The target is a DUF5067 domain-containing protein from an unclassified Nosocomiicoccus.

Target sequence: MKKVYFTIALPVLFLLTGCSNEPVEHSQNSDVSEMRSSVAREEVTDGKQYLENKTAYLRDVNVTILESEVIPMGTYEYQENAQLVITYEVKNKTNEDINPLYGYMIAFDAFQEEENALKRLDVGPTPYMNKYDWALETQLDIIKKDGSLKNIIAYDLRDTETPVTLIASDDVSGDYLGEIIIHVK

Starting binder sequence: MANLTPAERRQQEKREDVLEQQLKILKKQKEPAQGNPEATATIRALMKQVFVSNGMDEDTIDAIVDQYL

Structure prediction before any mutation:
Amino acid sequence: MKKVYFTIALPVLFLLTGCSNEPVEHSQNSDVSEMRSSVAREEVTDGKQYLENKTAYLRDVNVTILESEVIPMGTYEYQENAQLVITYEVKNKTNEDINPLYGYMIAFDAFQEEENALKRLDVGPTPYMNKYDWALETQLDIIKKDGSLKNIIAYDLRDTETPVTLIASDDVSGDYLGEIIIHVK
Amino acid sequence: MANLTPAERRQQEKREDVLEQQLKILKKQKEPAQGNPEATATIRALMKQVFVSNGMDEDTIDAIVDQYL
């Protein structure tokens, strides 16, 4: 029944939106990387969202982080930033039309810590490299119910020294589910 | 008045953010494709898919995609 609620508020405002950073909380600097799941070992009950073993378990999708690669400046023509490429896999658990890019983006956001702020990274273009030709044209393919598809997302790095933090969150409640630290050097 | 619940509002805001990021990606992808008709056509097709996936009527899509391109 819940179809077609998305005929909304579109392009009129694209100029003024998009560049604001989300209200990111300040960072704490005690980063012991992989220990940050917000779901400890609770009783195993269905319907709870969590991050475990690099997989975010949401209501509609499971999103797994598989690989990462740094793309230095000068790797492809017209490259404007060094980038971090994340290879992921999205499982669609619903009868809704879900593509890989949408599934990934409702589960994860990427950040780099700066002196006085935790900065959300911009998503950049799929790198124009032969190894990633497949990803651009398939990022919007529809995943069948209970099926999975892989794709990539490329983040424009603010620097090539600071680790990237992938924060998993529940798309419905907004709850923090945990984080994955990716070293870029 | 019965507005969205906080959870529904957050979910709506997340979906709108995802849409904006999808369009931003495709706009950034377009710059290197200029001067290549095949690459430009691919980007246009992908942008149309973004709008279709978000429930936009096909009669409106061409005008809006032309506005982005």
């Amino acid at each position: 029944m819940k179809k077609v609620y998305f005929t909304i508020a579109l392009p009129v405002l694209f100029l003024l939106t998009g560049c604001s950073n989300e209200p990111v909380e300040h960072s704490q600097n005690s980063d012991v990387s992989e220990m940050r799941s917000s779901v400890a070992r609770e009783e195993v009950t269905d319907g709870k969202q969590y991050l475990e073993n690099k997989t975010a378990y949401l209501r509609d999708v499971n999103v797994t982080i598989l690989e990462s690669e740094v793309i230095p400046m000068g790797t492809y023509e017209y490259q404007e930033n060094a980038q971090l490429v994340i290879t992921y896999e999205v499982k669609n658990k619903t009868n809704e039309d879900i593509n890989p890019l949408y599934g990934y983006m409702i589960a994860f956001d990427a950040f780099q810590e700066e002196e006085n702020a935790l900065k959300r990274l911009d998503v950049g273009p799929t790198p124009y490299m032969n190894k990633y030709d497949w990803a651009l044209e398939t990022q919007l393919d529809i995943i069948k119910k209970d099926g999975s598809l892989k794709n990539i997302i490329a983040y424009d790095l603010r620097d090539t020294e600071t680790p990237v933090t992938l924060i998993a969150s529940d798309d419905v409640s907004g709850d923090y589910l945990g984080e994955i630290i990716i070293h870029v050097k | 008045m019965a507005n969205l619940t906080p959870a529904e509002r957050r979910q709506q805001e997340k979906r709108e953010d995802v849409l904006e990021q999808q369009l931003k990606i495709l706009k950034k992808q377009k710059e290197p494709a200029q001067g290549n008709p095949e690459a430009t056509a691919t980007i246009r097709a992908l942008m149309k898919q973004v709008f279709v996936s978000n429930g936009m009527d096909e009669d409106t899509i061409d005008a809006i995609v032309d506005q982005y391109l």

The structures and binding effects described here, however plausible, are computed predictions rather than measurements.

Round 1 evaluates A7D+P32R, and this binder is predicted to bind far more weakly than the starting parent sequence. In the parent's first helix, Ala7 grazes the target's Val172, while Pro32 rests against the target's Tyr78 and Tyr128. Both mutations put a charge where a small nonpolar residue meets the target, which may be costly. The variant has no reliable pose, however, and neither mutation can be blamed alone.

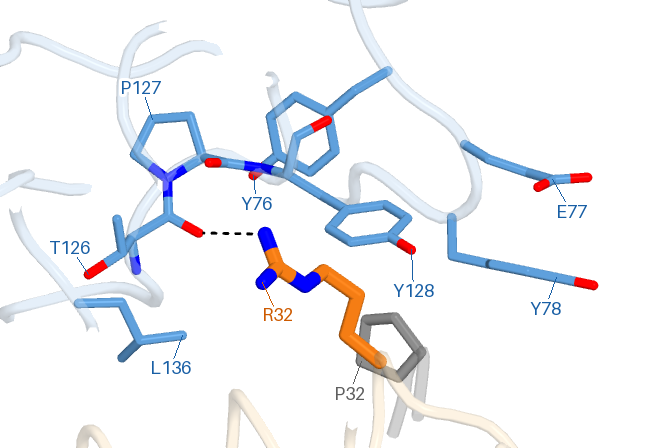
P32R is shown near the target's Tyr76, Tyr78 and Tyr128, with the old side chain gray, the new one orange and target residues blue. Only one of the repeated predictions is pictured each time, with dashes for its possible hydrogen bonds; the discussion ignores those that don't recur across predictions.

In round 2, the predicted consequence of E20L is weakened binding. Position 20, in the binder's first helix, makes no lasting target contact as either glutamate or leucine. The pose shifts, and the binder's Arg15 ends up near the target's Arg59. Repulsion between these positive charges could contribute, making the cost of the mutation an indirect one.

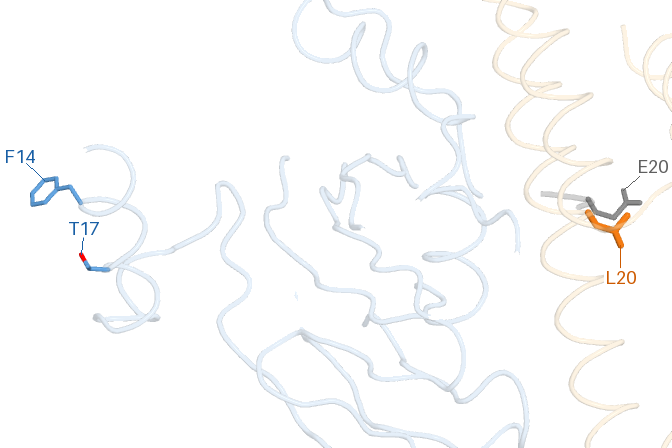
E20L is shown with the target's Phe14 and Thr17.

In round 3, K14Y+I64V reduces modelled target engagement relative to the parent sequence. Lys14, in the first helix, forms a salt bridge with the target's Asp109, hydrogen-bonds to the backbone of Met105 and lies against Ile106. Tyrosine keeps only the Ile106 contact, and the binder shifts, also losing its Lys24 salt bridge to the target's Asp122. Position 64, in the third helix, has no steady contact either way. The missing positive charge is the likelier cause, though it is not tested alone.

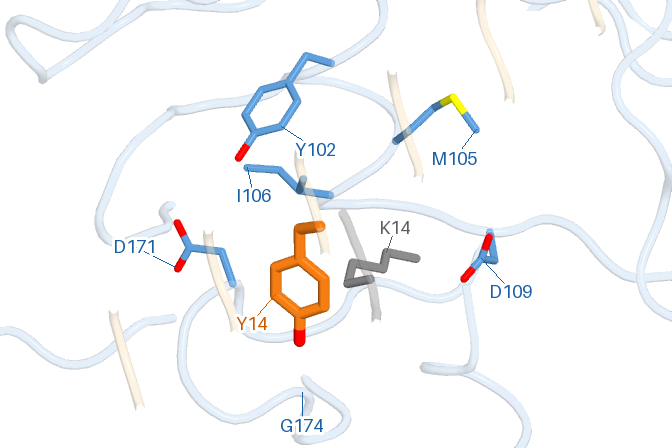
K14Y is shown among the target's Met105, Ile106 and Asp109.

According to the structural model, round 4's Q22Y+G55A decreases binding. The binder's Gln22 sits in the first helix against the target's Leu101, and Gly55 lies in a loop without stable target contacts. A bulky ring might crowd the interface, or alanine might strain a loop that benefits from glycine's flexibility. With no dependable pose for the variant, both ideas remain conjecture.

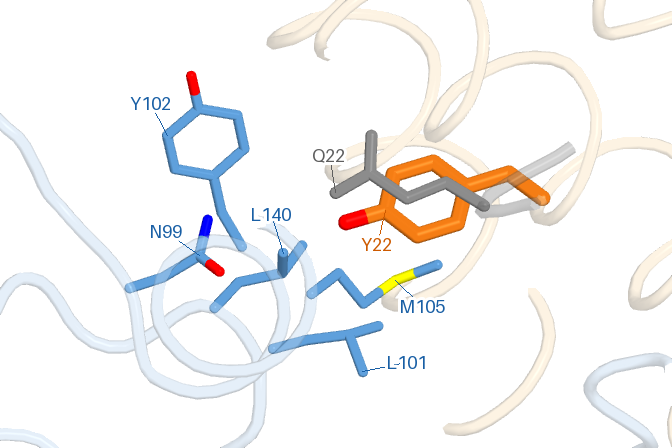
Q22Y is shown near the target's Leu101, Tyr102 and Met105.

In round 5, the predicted grip of the R10F+P32M variant tightens. The binder's Arg10 hydrogen-bonds to the backbone of the target's Val172 and Ser173, whereas phenylalanine lies along that loop from Asp171 to Gly174. At the other end of the first helix, Met32 keeps proline's contact with the target's Tyr128 and trades Tyr78 for Tyr76 and Pro125. The binder's Gln34 takes up Tyr78, although Lys28 and Gln29 give up some contacts. Broader nonpolar packing may explain the gain, but the credit cannot be divided. Both mutations enter the parent sequence.

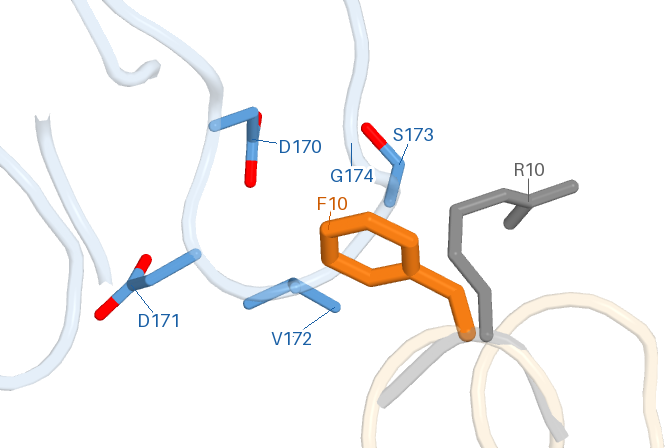
R10F is shown beside the target loop from Asp170 to Gly174.

Round 6 brings A33Q, with essentially no predicted effect on binding. Ala33, at the end of the first helix, has no steady target contact, while the longer glutamine reaches the target's Tyr128. The binder's Lys28 also gains a salt bridge to Asp122 and a hydrogen bond to the Val123 backbone. Extra contacts evidently need not add up to a gain, and the parent sequence stays unchanged.

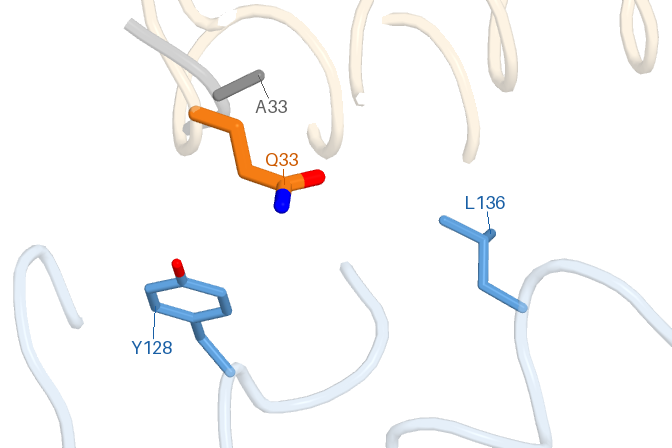
A33Q is shown near the target's Tyr128 and Leu136, with the old binder laid onto the new pose.

Round 7 evaluates K14M+Q29M, which is expected to bind far more weakly than the parent sequence. Both positions are in the first helix. Methionine cannot reproduce Lys14's salt bridge to the target's Asp109. Nor can it replace Gln29's side-chain hydrogen bonding, and that glutamine bonds to the target's Thr126 backbone while nestling against Pro125 and Leu136. Removing these polar anchors together plausibly explains why no convincing pose emerges.

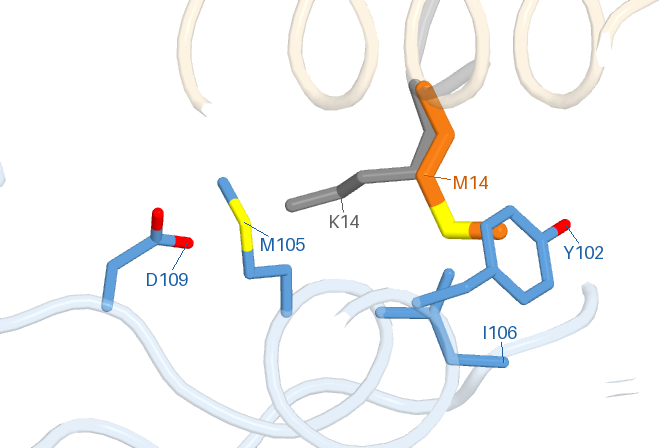
K14M is shown near the target's Met105, Ile106 and Asp109, with the variant laid onto the earlier design's pose.

For R15F+Q29K in round 8, the computed consequence is greatly weakened binding. The binder's Arg15 now only brushes the target's Tyr102, so it has little direct contact to lose. Lysine at 29 puts a charge where a neutral amide fits between the target's Pro125, Thr126 and Leu136. Again there is no trustworthy pose. Two large setbacks involving Gln29 suggest that it matters, although each includes a second mutation.

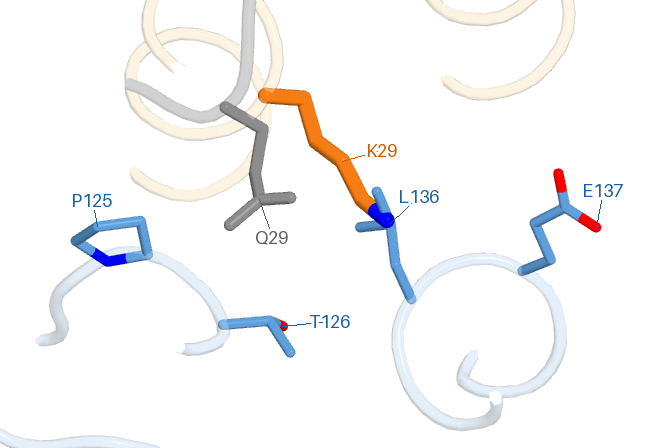
Q29K is shown near the target's Pro125, Thr126 and Leu136, with the variant laid onto the earlier design's pose.

In round 9, F10N improves predicted target engagement relative to the parent sequence. Asparagine gives up some of the ring's packing but hydrogen-bonds to the backbone of the target's Asp171 and Val172, while still touching Ser173. A short amide is well suited to exposed loop backbone. The pose also adjusts, bringing the binder's Gln11 against Val172 and Leu46 against Glu137, and restoring Lys28's hydrogen bond to Val123. The benefit may therefore be partly indirect. Asn10 is carried forward.

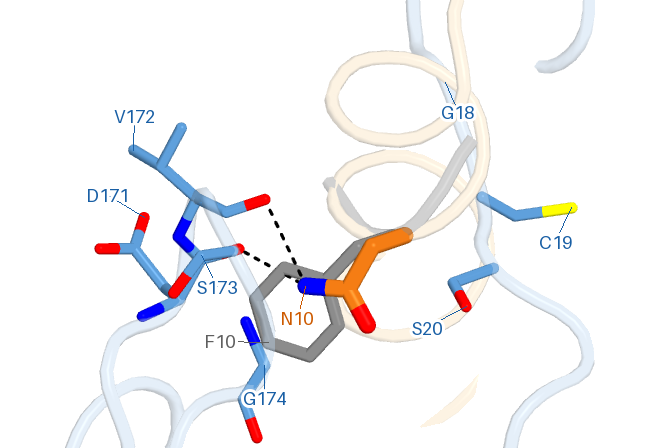
F10N is shown beside the target's Asp171, Val172 and Ser173, with the old binder laid onto the new pose.

According to the model, Y68F in round 10 decreases binding. Tyr68, in the binder's third helix, only skims the target's Val4 and Phe6, and without the hydroxyl it has no steady contact. The binder moves, separating Gln11 from the target's Val172 and Leu46 from Glu137. The decline may reflect this repositioning more than the faint local contact.

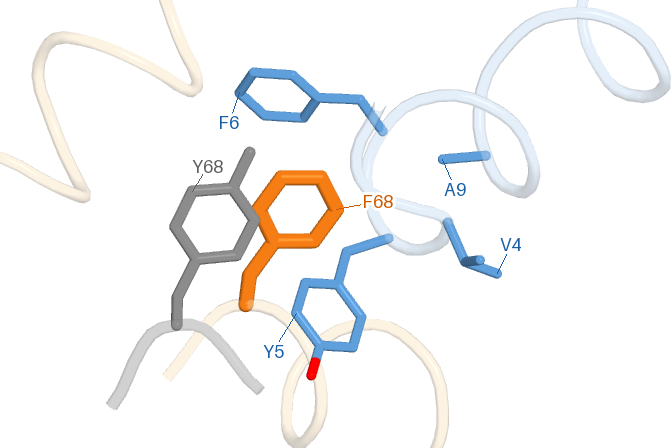
Y68F is shown near the target's Val4, Tyr5 and Phe6.

In round 11, the modelled grip of the Q11N+D17S variant loosens sharply. Both residues are in the first helix. The shorter Asn11 loses the target's Val172 and scarcely reaches Asp171. Ser17 escapes the like charge of the target's Asp109 but forfeits the salt bridge with Arg120. As the pose shifts, the second helix also loses contacts with the target's Glu137 and Leu140. The broken bridge is a plausible cause, though the shortened side chain at 11 may share responsibility.

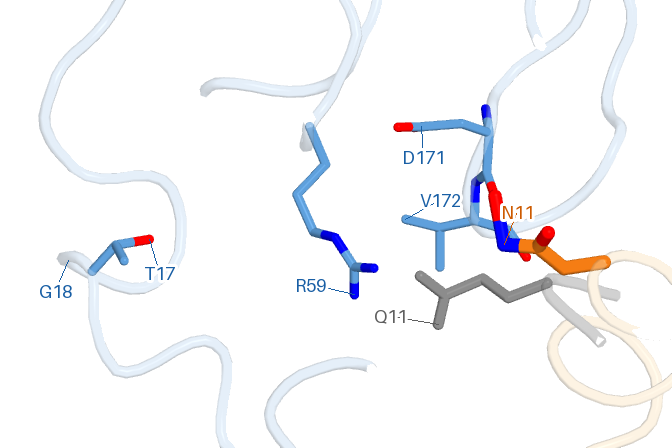
Q11N is shown near the target's Asp171 and Val172.

Round 12's L23I is predicted to be unfavorable. Neither residue makes a persistent target contact from this first-helix position, but the binder's Leu46 loses touch with the target's Glu137. Isoleucine branches close to the backbone and suits helices less well than leucine, so it might disturb the binder's own packing. The contacts alone explain little.

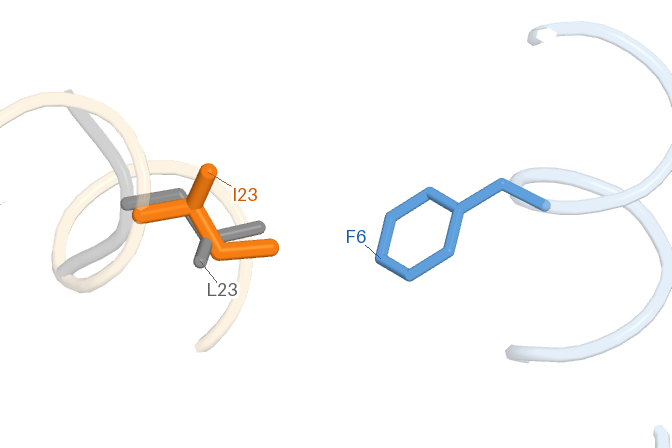
L23I is shown with the target's Phe6.

Round 13 evaluates Q34H, and this binder is predicted to bind more weakly than the parent sequence. From the loop after the first helix, glutamine and histidine both lie against the target's Tyr78. The pose changes, however, and the binder's Thr42 and Leu46 both leave the target's Glu137. The stiffer ring may preserve its local contact at the second helix's expense.

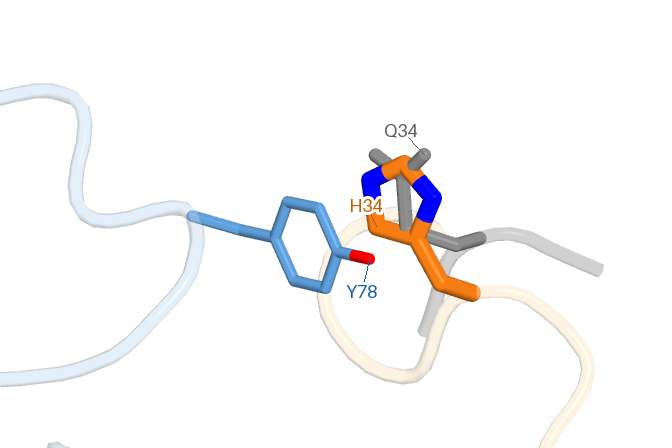
Q34H is shown against the target's Tyr78.

In round 14, the expected consequence of Q11M+L26F is strengthened binding. Met11 keeps glutamine's contact with the target's Val172, offering that nonpolar residue a better chemical match. Farther along the first helix, Leu26 hardly reaches the target's Leu136, whereas the larger phenylalanine settles against Gln139 and Leu140. The binder's Gln22 adds a contact with Met105, although Leu46 loses Glu137. Fuller hydrophobic packing is a reasonable explanation, without either mutation being isolated. Both join the parent sequence.

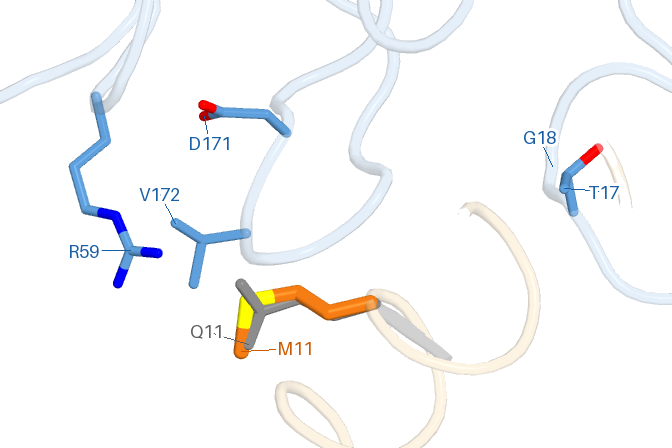
Q11M is shown near the target's Asp171 and Val172.

With A7T+N10F in round 15, computed target engagement is comparable to that of the parent sequence. The binder's Thr7, like alanine, just grazes the target's Val172. Phe10 exchanges asparagine's backbone hydrogen bond for packing along Val172, Ser173 and Gly174, and the binder's Lys14 regains its hydrogen bond to Met105. Asparagine's advantage in round 9 may thus depend on the surrounding sequence, or Thr7 may compensate. Neither mutation is kept.

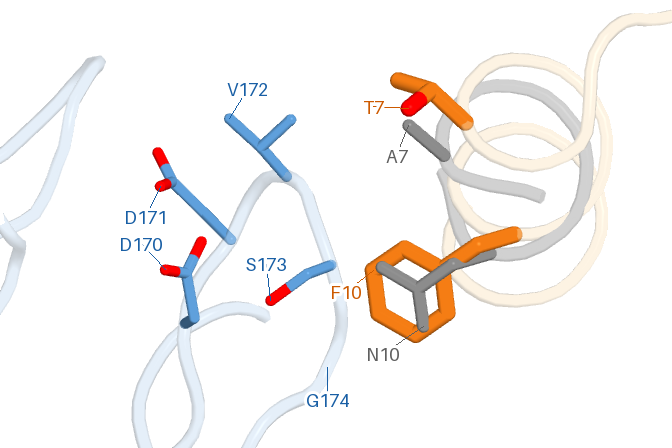
N10F and A7T are shown beside the target loop from Asp170 to Gly174.

In round 16, the structural model indicates that A33Q greatly decreases binding. The binder's residue 33 makes only glancing contact with the target's Tyr128 as either alanine or glutamine, and although the pose shifts, the contacts do not account for so large a drop. The same mutation is neutral in round 6, so a result in one background need not transfer to another. The parent sequence keeps Ala33.

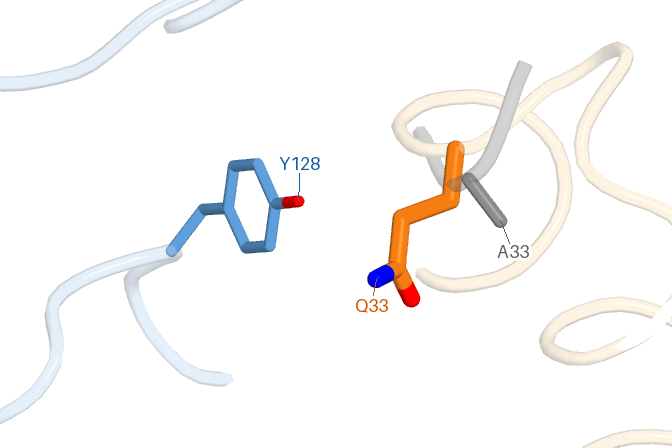
A33Q is shown beside the target's Tyr128.

The best design overall comes from round 14 and differs from the start by R10N+Q11M+L26F+P32M. It is predicted to bind far better than the starting binder, with a confidently modelled interface.

Final binder sequence: MANLTPAERNMQEKREDVLEQQLKIFKKQKEMAQGNPEATATIRALMKQVFVSNGMDEDTIDAIVDQYL

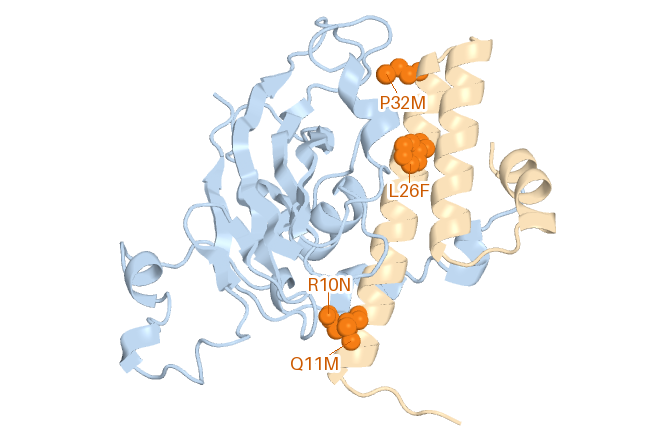
The final complex is shown with the target pale blue, the binder pale orange and the side chains that differ from the start as orange spheres.

For this target, the predictions favor a long first helix that combines nonpolar packing with well-placed polar anchors. The binder's Val18, Gln21, Gln22 and Ile25 cover the target's Leu101, Tyr102, Met105 and Val123. Phe26, with Leu46, Gln49 and Val50 from the second helix, surrounds the target's Leu140. The favored designs also have methionine at 11 against the target's Val172 and at 32 among Tyr76, Pro125 and Tyr128, though these and Phe26 each arrive with a second mutation. Position 10 faces loop backbone and suits asparagine, with phenylalanine a possible alternative.

The polar anchors are positive charges at binder positions 14, 24 and 28, facing the target's Asp109, Asp122 and Asp156, a negative charge at 17 facing Arg120, and a neutral amide at 29 bonding to the Thr126 backbone. The predictions argue against replacing Lys14, Asp17 or Gln29, and against adding charges at 7 and 32 together. They also favor leaving Glu20, Leu23, Ala33, Gln34 and Tyr68 alone, since even a modest change at the edge of the interface can weaken modelled binding.